User: The target is gas vesicle protein F (GvpF) from Haloferax mediterranei: MSDNLYTYGVIEQEDIELEIDGVAGAERVYTVDYRTLSAVVSDIDTTDPERTDEDVQVHNTVLQHVLEYDGGRTVVPMSFGMAFKNGRTLKGVMRGARRALRSALNDIEGTVELGVKIITSSEGGVSHDAIRADIGDRLSELSINETENDLFSDRLVVNKSYLVARDRRDDFDAAIDTIEEEYGDELTVQYTGPWAPYNFVDIHIGADQQRGR

The starting antibody Fv, numbered sequentially along each chain, is: VH: EVQLVESGGGLVKPGGSLRLSCAASGFTFSKYAMSWVRQTPEKRLEWVATISSGGSYTYFPDSVQGRFTISRDNAKNSLYLQMNSLRAEDTAVYYCARQTYYDFWSDYRAFDIWGQGTTVTVSS VL: DIVMTQTPLSLSVTPGQPASISCKSSQRLYHNYGENYLNWYLQKPGQSPQLLIYYVSKRFSGVPDRFSGSGSGTDFTLKISRVEAEDVGVYYCMQGIHRPYTFGGGTKVEIK

Backbone model:
Amino acid sequence: MSDNLYTYGVIEQEDIELEIDGVAGAERVYTVDYRTLSAVVSDIDTTDPERTDEDVQVHNTVLQHVLEYDGGRTVVPMSFGMAFKNGRTLKGVMRGARRALRSALNDIEGTVELGVKIITSSEGGVSHDAIRADIGDRLSELSINETENDLFSDRLVVNKSYLVARDRRDDFDAAIDTIEEEYGDELTVQYTGPWAPYNFVDIHIGADQQRGR
Amino acid sequence: EVQLVESGGGLVKPGGSLRLSCAASGFTFSKYAMSWVRQTPEKRLEWVATISSGGSYTYFPDSVQGRFTISRDNAKNSLYLQMNSLRAEDTAVYYCARQTYYDFWSDYRAFDIWGQGTTVTVSS
Amino acid sequence: DIVMTQTPLSLSVTPGQPASISCKSSQRLYHNYGENYLNWYLQKPGQSPQLLIYYVSKRFSGVPDRFSGSGSGTDFTLKISRVEAEDVGVYYCMQGIHRPYTFGGGTKVEIK
Repeated sequence: MSDNLYTYGVIEQEDIELEIDGVAGAERVYTVDYRTLSAVVSDIDTTDPERTDEDVQVHNTVLQHVLEYDGGRTVVPMSFGMAFKNGRTLKGVMRGARRALRSALNDIEGTVELGVKIITSSEGGVSHDAIRADIGDRLSELSINETENDLFSDRLVVNKSYLVARDRRDDFDAAIDTIEEEYGDELTVQYTGPWAPYNFVDIHIGADQQRGR
Repeated sequence: EVQLVESGGGLVKPGGSLRLSCAASGFTFSKYAMSWVRQTPEKRLEWVATISSGGSYTYFPDSVQGRFTISRDNAKNSLYLQMNSLRAEDTAVYYCARQTYYDFWSDYRAFDIWGQGTTVTVSS
Repeated sequence: DIVMTQTPLSLSVTPGQPASISCKSSQRLYHNYGENYLNWYLQKPGQSPQLLIYYVSKRFSGVPDRFSGSGSGTDFTLKISRVEAEDVGVYYCMQGIHRPYTFGGGTKVEIK
């Protein structure tokens, strides 16, 4: 048995243990504490896990489950593949990043990320600027922050991630439903989430550079 | 069968202008975002510009923003790069590149088809 | 701007032996829930670049299975299990996540 730990994300200190599928066939997700923080982890047999589509999906499913479990919490998500030799190494990395992790938790406190992509059903005849302004104003008013992804097709009028307070989620959901009803078959909406606010934190944990490959 | 052919490169003095063209064939041009990528004499690759499939959205790095304009004519299967206020650092081979884009919900942000390139030299 | 740092700058490989090229980004490349626009290109002598690997690990059409990509976060690797004469050229990684989209400095692979 190895002492290696695969890390999904960081939360406010809390004891969690879940019997759910984890990366690399793990069957248990639990927490390792460092002062006021907890790392969400699984046991793993390597410090260099293979990146597969299946395990990337498992990583994200674990984060989503932790985000919503038992009334929900704030989660700072980690990139896929952050594994450490043991708990002492992990805690050392958390110590080095403590201020950054605390700042990230404070910045996204009580929030989730929601993804919205919207395409028009026709290639012309509908003003993209007018649709983008209408929808953008309505959704931005319900969010704390947003990021915009590049638009590579002229039929793609919205490609955004939104940072939304948990107590505004129902309003945001209702706005999406209203948009779909008002525009009917003129638009197709892809609405995803809730996610840990992946696009609204930028945390690099330095121990990755010294980890065995 | 799928082909991109650049033209319009040449020698130009600093502060001058040049217009590059790219003729596309063998695929439905209007379905793809298109880009210009340049390769410096030191062999570094640099992204220069991207234009959406219908032309409504354009993107540039800060190094060329305000000096370069990208456009397309889907009826002619043609992509263009207008380069103004040229500097010595703009000296490069300029490639026309097709961005891989399978549908509206997914893209790979990869350049799967490249032309042979056209050389731009900015020198006094 | 995200700086993409490749190592080594060049390598000379005996035919049939493996090769490994590292690409490190100056900041975390986002997963975006399964989306990671880390790509690899090969420029053979006298040719234009050609797409080799996209989404970190997916081989582009027609690319032999001796090429594989891996990595996450800031650290990415291209491996060639058995180098052949046709693999000679300069290999570039590229991130397409954050504008400006940026390439690594290149790794020249030669046969010795």

Model: All structures and binding outcomes here are predictions, untested by experiment.

User: The first trial is VH Gln99His, in CDR-H3, where the glutamine rests against target Phe152. What happens?

Model: The prediction is essentially unchanged, so the starting design remains the current lead. Histidine also meets Phe152, suggesting that either side chain fits.

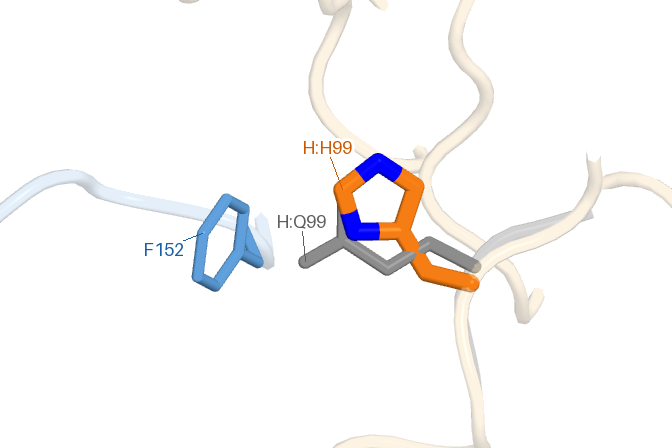
VH Gln99His beside target Phe152, with the old side chain gray, the new one orange and target residues blue. Here and below, any dashes link polar atoms that lie close in one sampled model; only those that persist from model to model count as bonds in the text.

User: What about VH Gln99His with VH Tyr101Thr and VL Ile97Thr? Tyr101 touches target Ser153, while Ile97 has no steady contact.

Model: Again the result is level, and nothing is kept. Neither threonine holds onto the target, so Tyr101's contact appears dispensable.

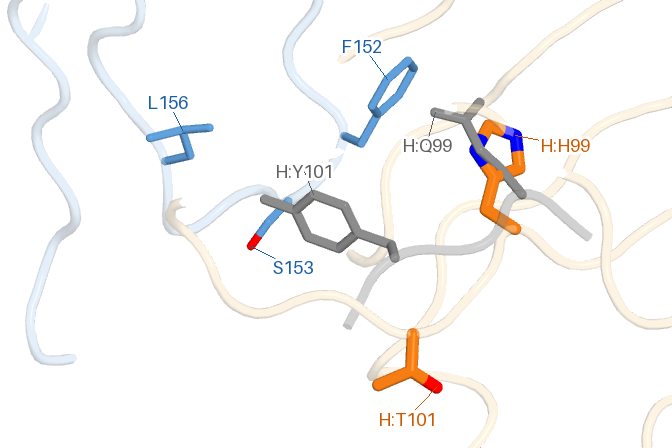
VH Gln99His and Tyr101Thr near target Phe152, Ser153 and Leu156.

User: And VH Gln99His with VH Ile113Val, whose isoleucine makes no lasting contact?

Model: This slight predicted gain becomes the current lead. Val113 stays off the target, but VH Tyr102 now meets target Ser153 and Leu156, and a backbone hydrogen bond to target Lys117 passes from VH Trp105 to Phe104. Since His99 alone is neutral, valine may help by repositioning CDR-H3.

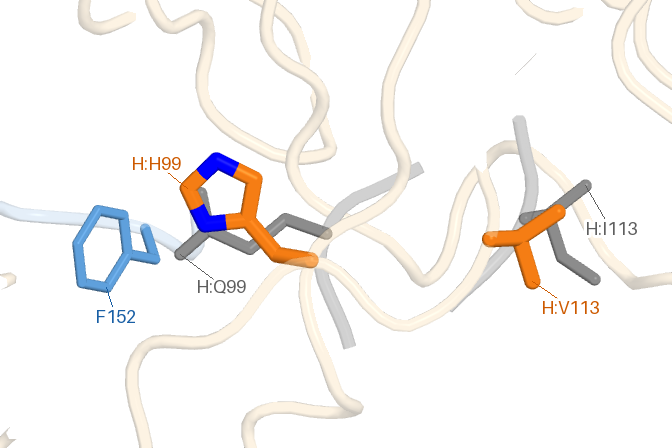
VH Gln99His and Ile113Val, with target Phe152.

User: Next come VH Ala33Trp, His99Val and Phe104Asn. Ala33 and His99 touch target Phe152; Phe104 lies against target Ile119, Ser153, Arg155 and Leu156.

Model: The predicted loss is large, and the changes are dropped. No reliable binding pose emerges. Tryptophan may crowd Phe152, and asparagine sacrifices a broad aromatic surface, but the blame cannot be divided.

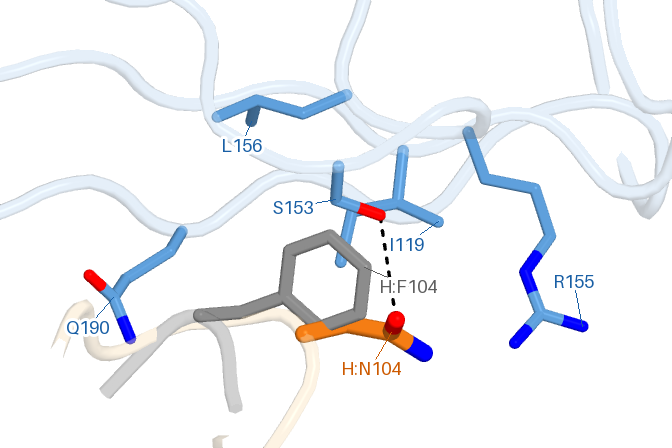
VH Phe104Asn with target Ile119, Ser153, Arg155, Leu156 and Gln190.

User: How about VH His99Tyr with VL Arg28Ile and Leu29Asp? His99 meets target Phe152, Arg28 hydrogen-bonds to the target backbone at Pro77 and Ile203, and Leu29 has no steady partner.

Model: They perform about equally in silico, so the current lead stands. Tyr99 keeps the Phe152 contact, Ile28 only grazes the target, and Asp29 does not engage. A new bond from the VL Ser26 backbone to target His204 may help offset the lost ones.

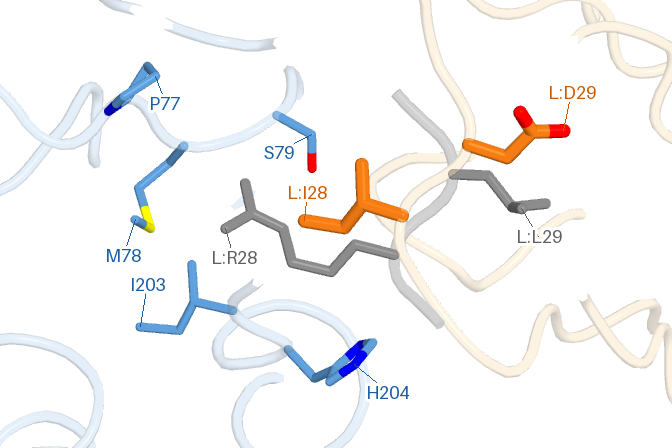
VL Arg28Ile and Leu29Asp near target Pro77, Ser79, Ile203 and His204.

User: What of VH Tyr108His with VL Asn32Gln and Ile97Thr? Only Asn32 touches the target, lightly, at Asn149 and Asn199.

Model: The calculation slightly favors this set, making it the current lead. His108 reaches target Phe152, Gln32 brushes a wider patch, and Thr97 remains unengaged. VH Trp105 recovers its bond to target Lys117 from Phe104. Enclosing Phe152 more fully may help, though no change is isolated.

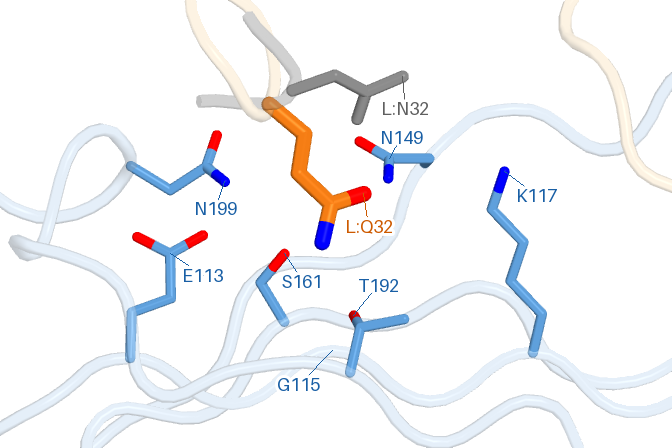
VL Asn32Gln among target Glu113, Lys117, Asn149, Ser161 and Asn199.

User: VH Ser56 hydrogen-bonds to target Asp154 through both backbone and side chain. What does Ser56Asn do?

Model: The modelled interaction holds steady, and serine stays. Asparagine makes the same bonds, so either small polar residue seems adequate.

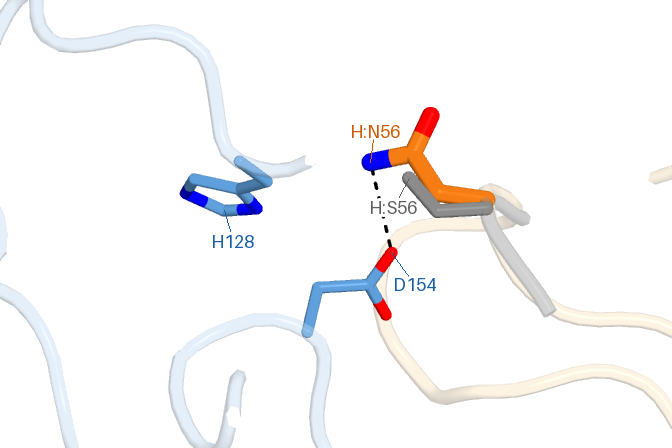
VH Ser56Asn beside target His128 and Asp154.

User: And VL Gly34Asn, where the glycine backbone bonds to target Arg51?

Model: It ties with the current lead in silico and is not adopted. Asparagine keeps that bond and adds others to target His59, Asn60, Tyr198 and the Phe80 backbone. The contacts do not explain why no gain follows.

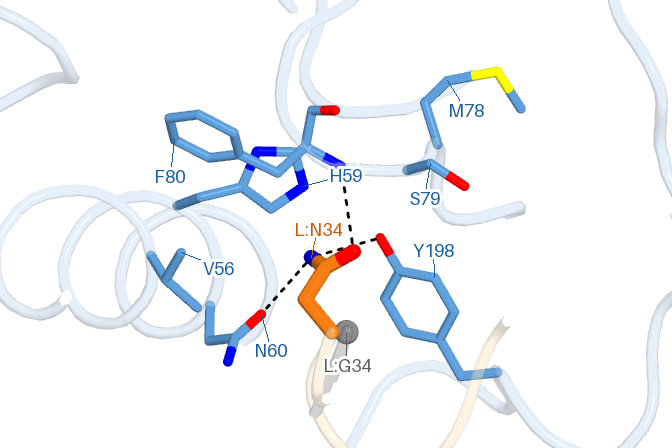
VL Gly34Asn among target His59, Asn60, Ser79, Phe80 and Tyr198.

User: Suppose VH Thr50Tyr joins VL Gln32Asn. Thr50 sits against target Phe152, and Gln32 skims the patch around target Asn149 and Asn199.

Model: That design is expected to be a far weaker binder and is discarded. Its pose is too uncertain to read contacts from. Earlier leads tolerate VL Asn32, so the likelier cause is a bulky tyrosine intruding on Phe152's space.

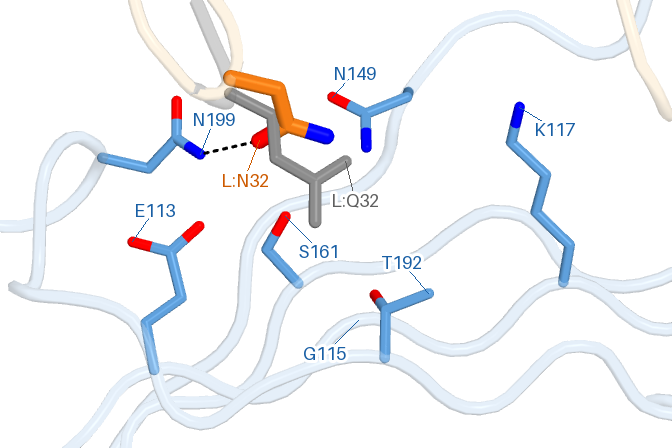
VL Gln32Asn with target Glu113, Lys117, Asn149, Ser161 and Asn199.

User: What if VL Gln32Asn comes with VH Ser35His and VL Asn36Asp? Ser35 has no stable contact, and Asn36 just reaches target Arg51.

Model: The modelled interaction gets plainly stronger, giving a new current lead. Asp36 forms a salt bridge with Arg51, Asn32 hydrogen-bonds to target Asn199, and His35 grazes target Phe152. Pairing opposite charges is a plausible reason, though the changes share the credit.

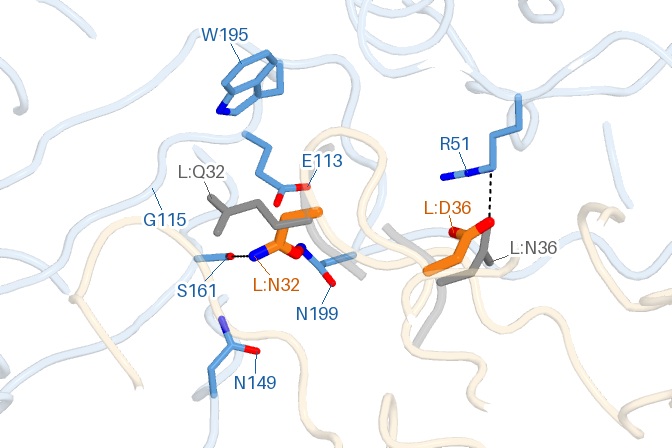
VL Gln32Asn and Asn36Asp near target Arg51, Asn149, Trp195 and Asn199.

User: Now consider VL Gly34Asn, Asp36Asn and Phe60Ala. Gly34 and Asp36 both hold target Arg51, while Phe60 has no steady contact.

Model: This slightly underperforms in silico and is set aside. Asn34 makes its extra hydrogen bonds again, Ala60 stays unengaged, and Asn36 only brushes Arg51. With Gly34Asn neutral earlier, the lost salt bridge is the main suspect.

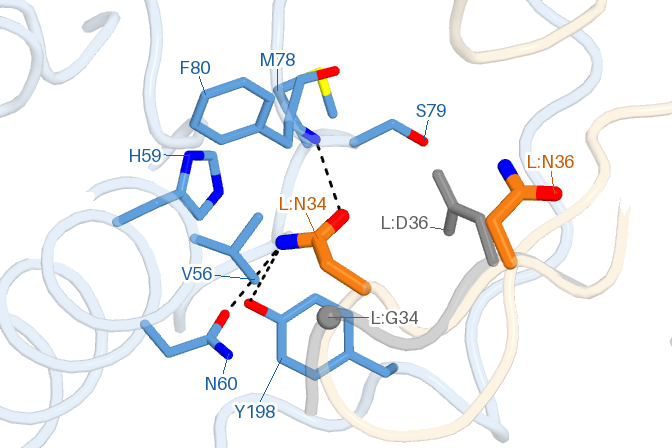
VL Gly34Asn and Asp36Asn, with target His59, Asn60, Phe80 and Tyr198.

User: VL Tyr30 hydrogen-bonds to target Asn60 and Tyr198 and leans on Ser79 and Tyr198. How does Tyr30Met fare?

Model: The calculation shows no clear preference, so tyrosine stays. Methionine loses the hydrogen bonds but still lies against Tyr198, hinting that packing matters more here.

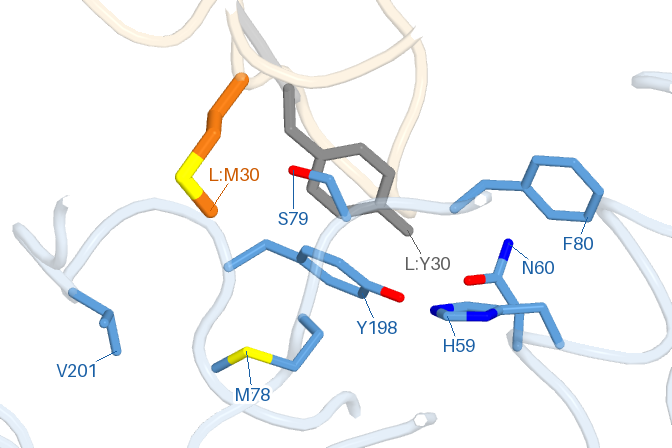
VL Tyr30Met near target Asn60, Ser79 and Tyr198.

User: What about VL Asn32Tyr, replacing the residue bonded to target Asn199?

Model: It brings a slight predicted loss, and asparagine is retained. Tyrosine bonds to target Thr192 and Trp195 instead, while VL His31 loses its bond to target Asn149. The larger ring may disturb the loop's fit.

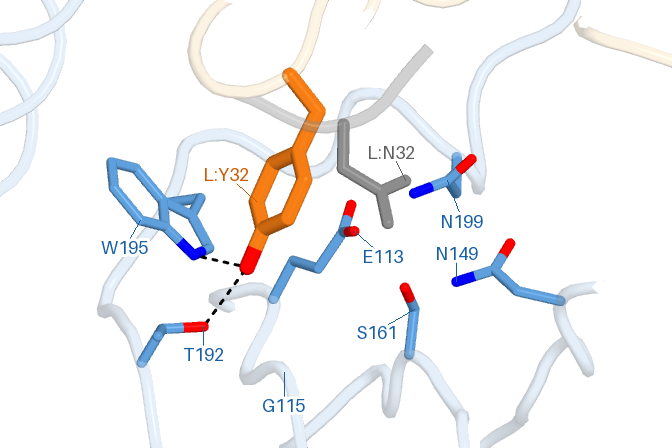
VL Asn32Tyr among target Asn149, Thr192, Trp195 and Asn199.

User: And VH Ser106Lys with VL Phe60Ala, where neither original residue steadily touches the target?

Model: Predicted binding is about the same, and neither change is kept. The new side chains also find no partner. This supports the inference that Asp36Asn, rather than Phe60Ala, underlies the earlier loss.

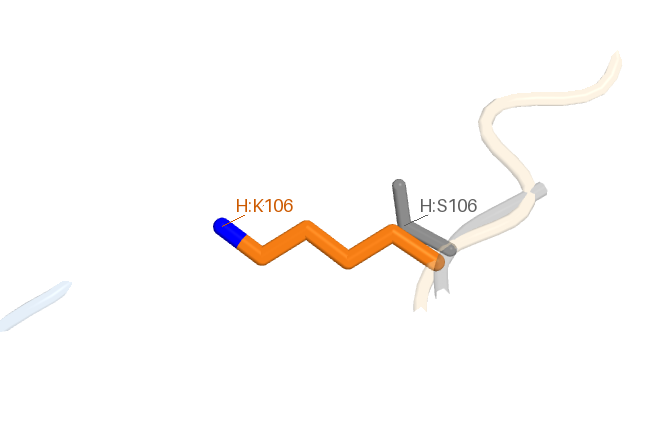
VH Ser106Lys, with no target residue close enough to draw.

User: Which design is best overall?

Model: It carries VH Ser35His, Gln99His, Tyr108His and Ile113Val, plus VL Asn36Asp and Ile97Thr. Its interface is confidently modelled, and it is expected to be a far stronger binder than the starting design: VH: EVQLVESGGGLVKPGGSLRLSCAASGFTFSKYAMHWVRQTPEKRLEWVATISSGGSYTYFPDSVQGRFTISRDNAKNSLYLQMNSLRAEDTAVYYCARHTYYDFWSDHRAFDVWGQGTTVTVSS VL: DIVMTQTPLSLSVTPGQPASISCKSSQRLYHNYGEDYLNWYLQKPGQSPQLLIYYVSKRFSGVPDRFSGSGSGTDFTLKISRVEAEDVGVYYCMQGTHRPYTFGGGTKVEIK

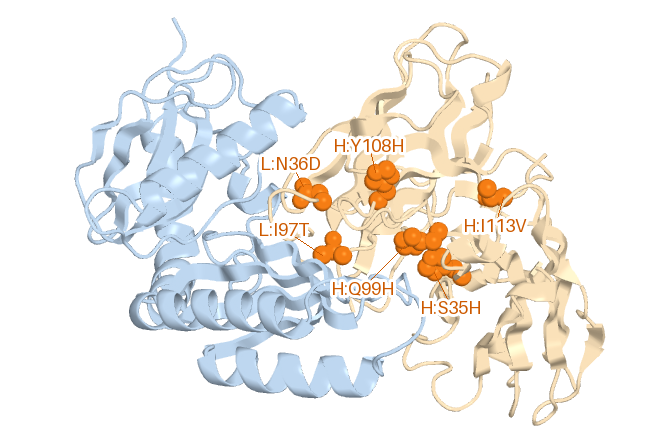
The final complex, with the target pale blue, the binder pale orange and side chains that differ from the start as orange spheres.

User: What does this target want from a binder?

Model: The predictions favor a snug pocket for target Phe152, lined by VH Ala33, Thr50, Ser52, His99, Asp107 and Arg109. VH positions 33 and 50 probably need to stay small, whereas 99 accepts glutamine, histidine or tyrosine. Nearby, the glycines and small polar residues at VH 52 to 56 hydrogen-bond to target Asp154, aromatic VH Phe104 covers target Ile119 and Leu156, and VL Arg99 and Tyr101 hold target Asp150.

Elsewhere they favor complementary charges, with VL Asp36 facing target Arg51 and VL Lys58 facing target Asp53. VL 30 can present tyrosine or methionine to target Tyr198, VL Tyr33 rests on target Trp195, and VL 32 does slightly better with asparagine than tyrosine.

The calculations disfavor designs that put bulky rings at VH 33 or 50, shrink VH Phe104 or neutralize VL Asp36, although each of those lessons comes from combined changes. Extra hydrogen bonds alone do not ensure a predicted gain.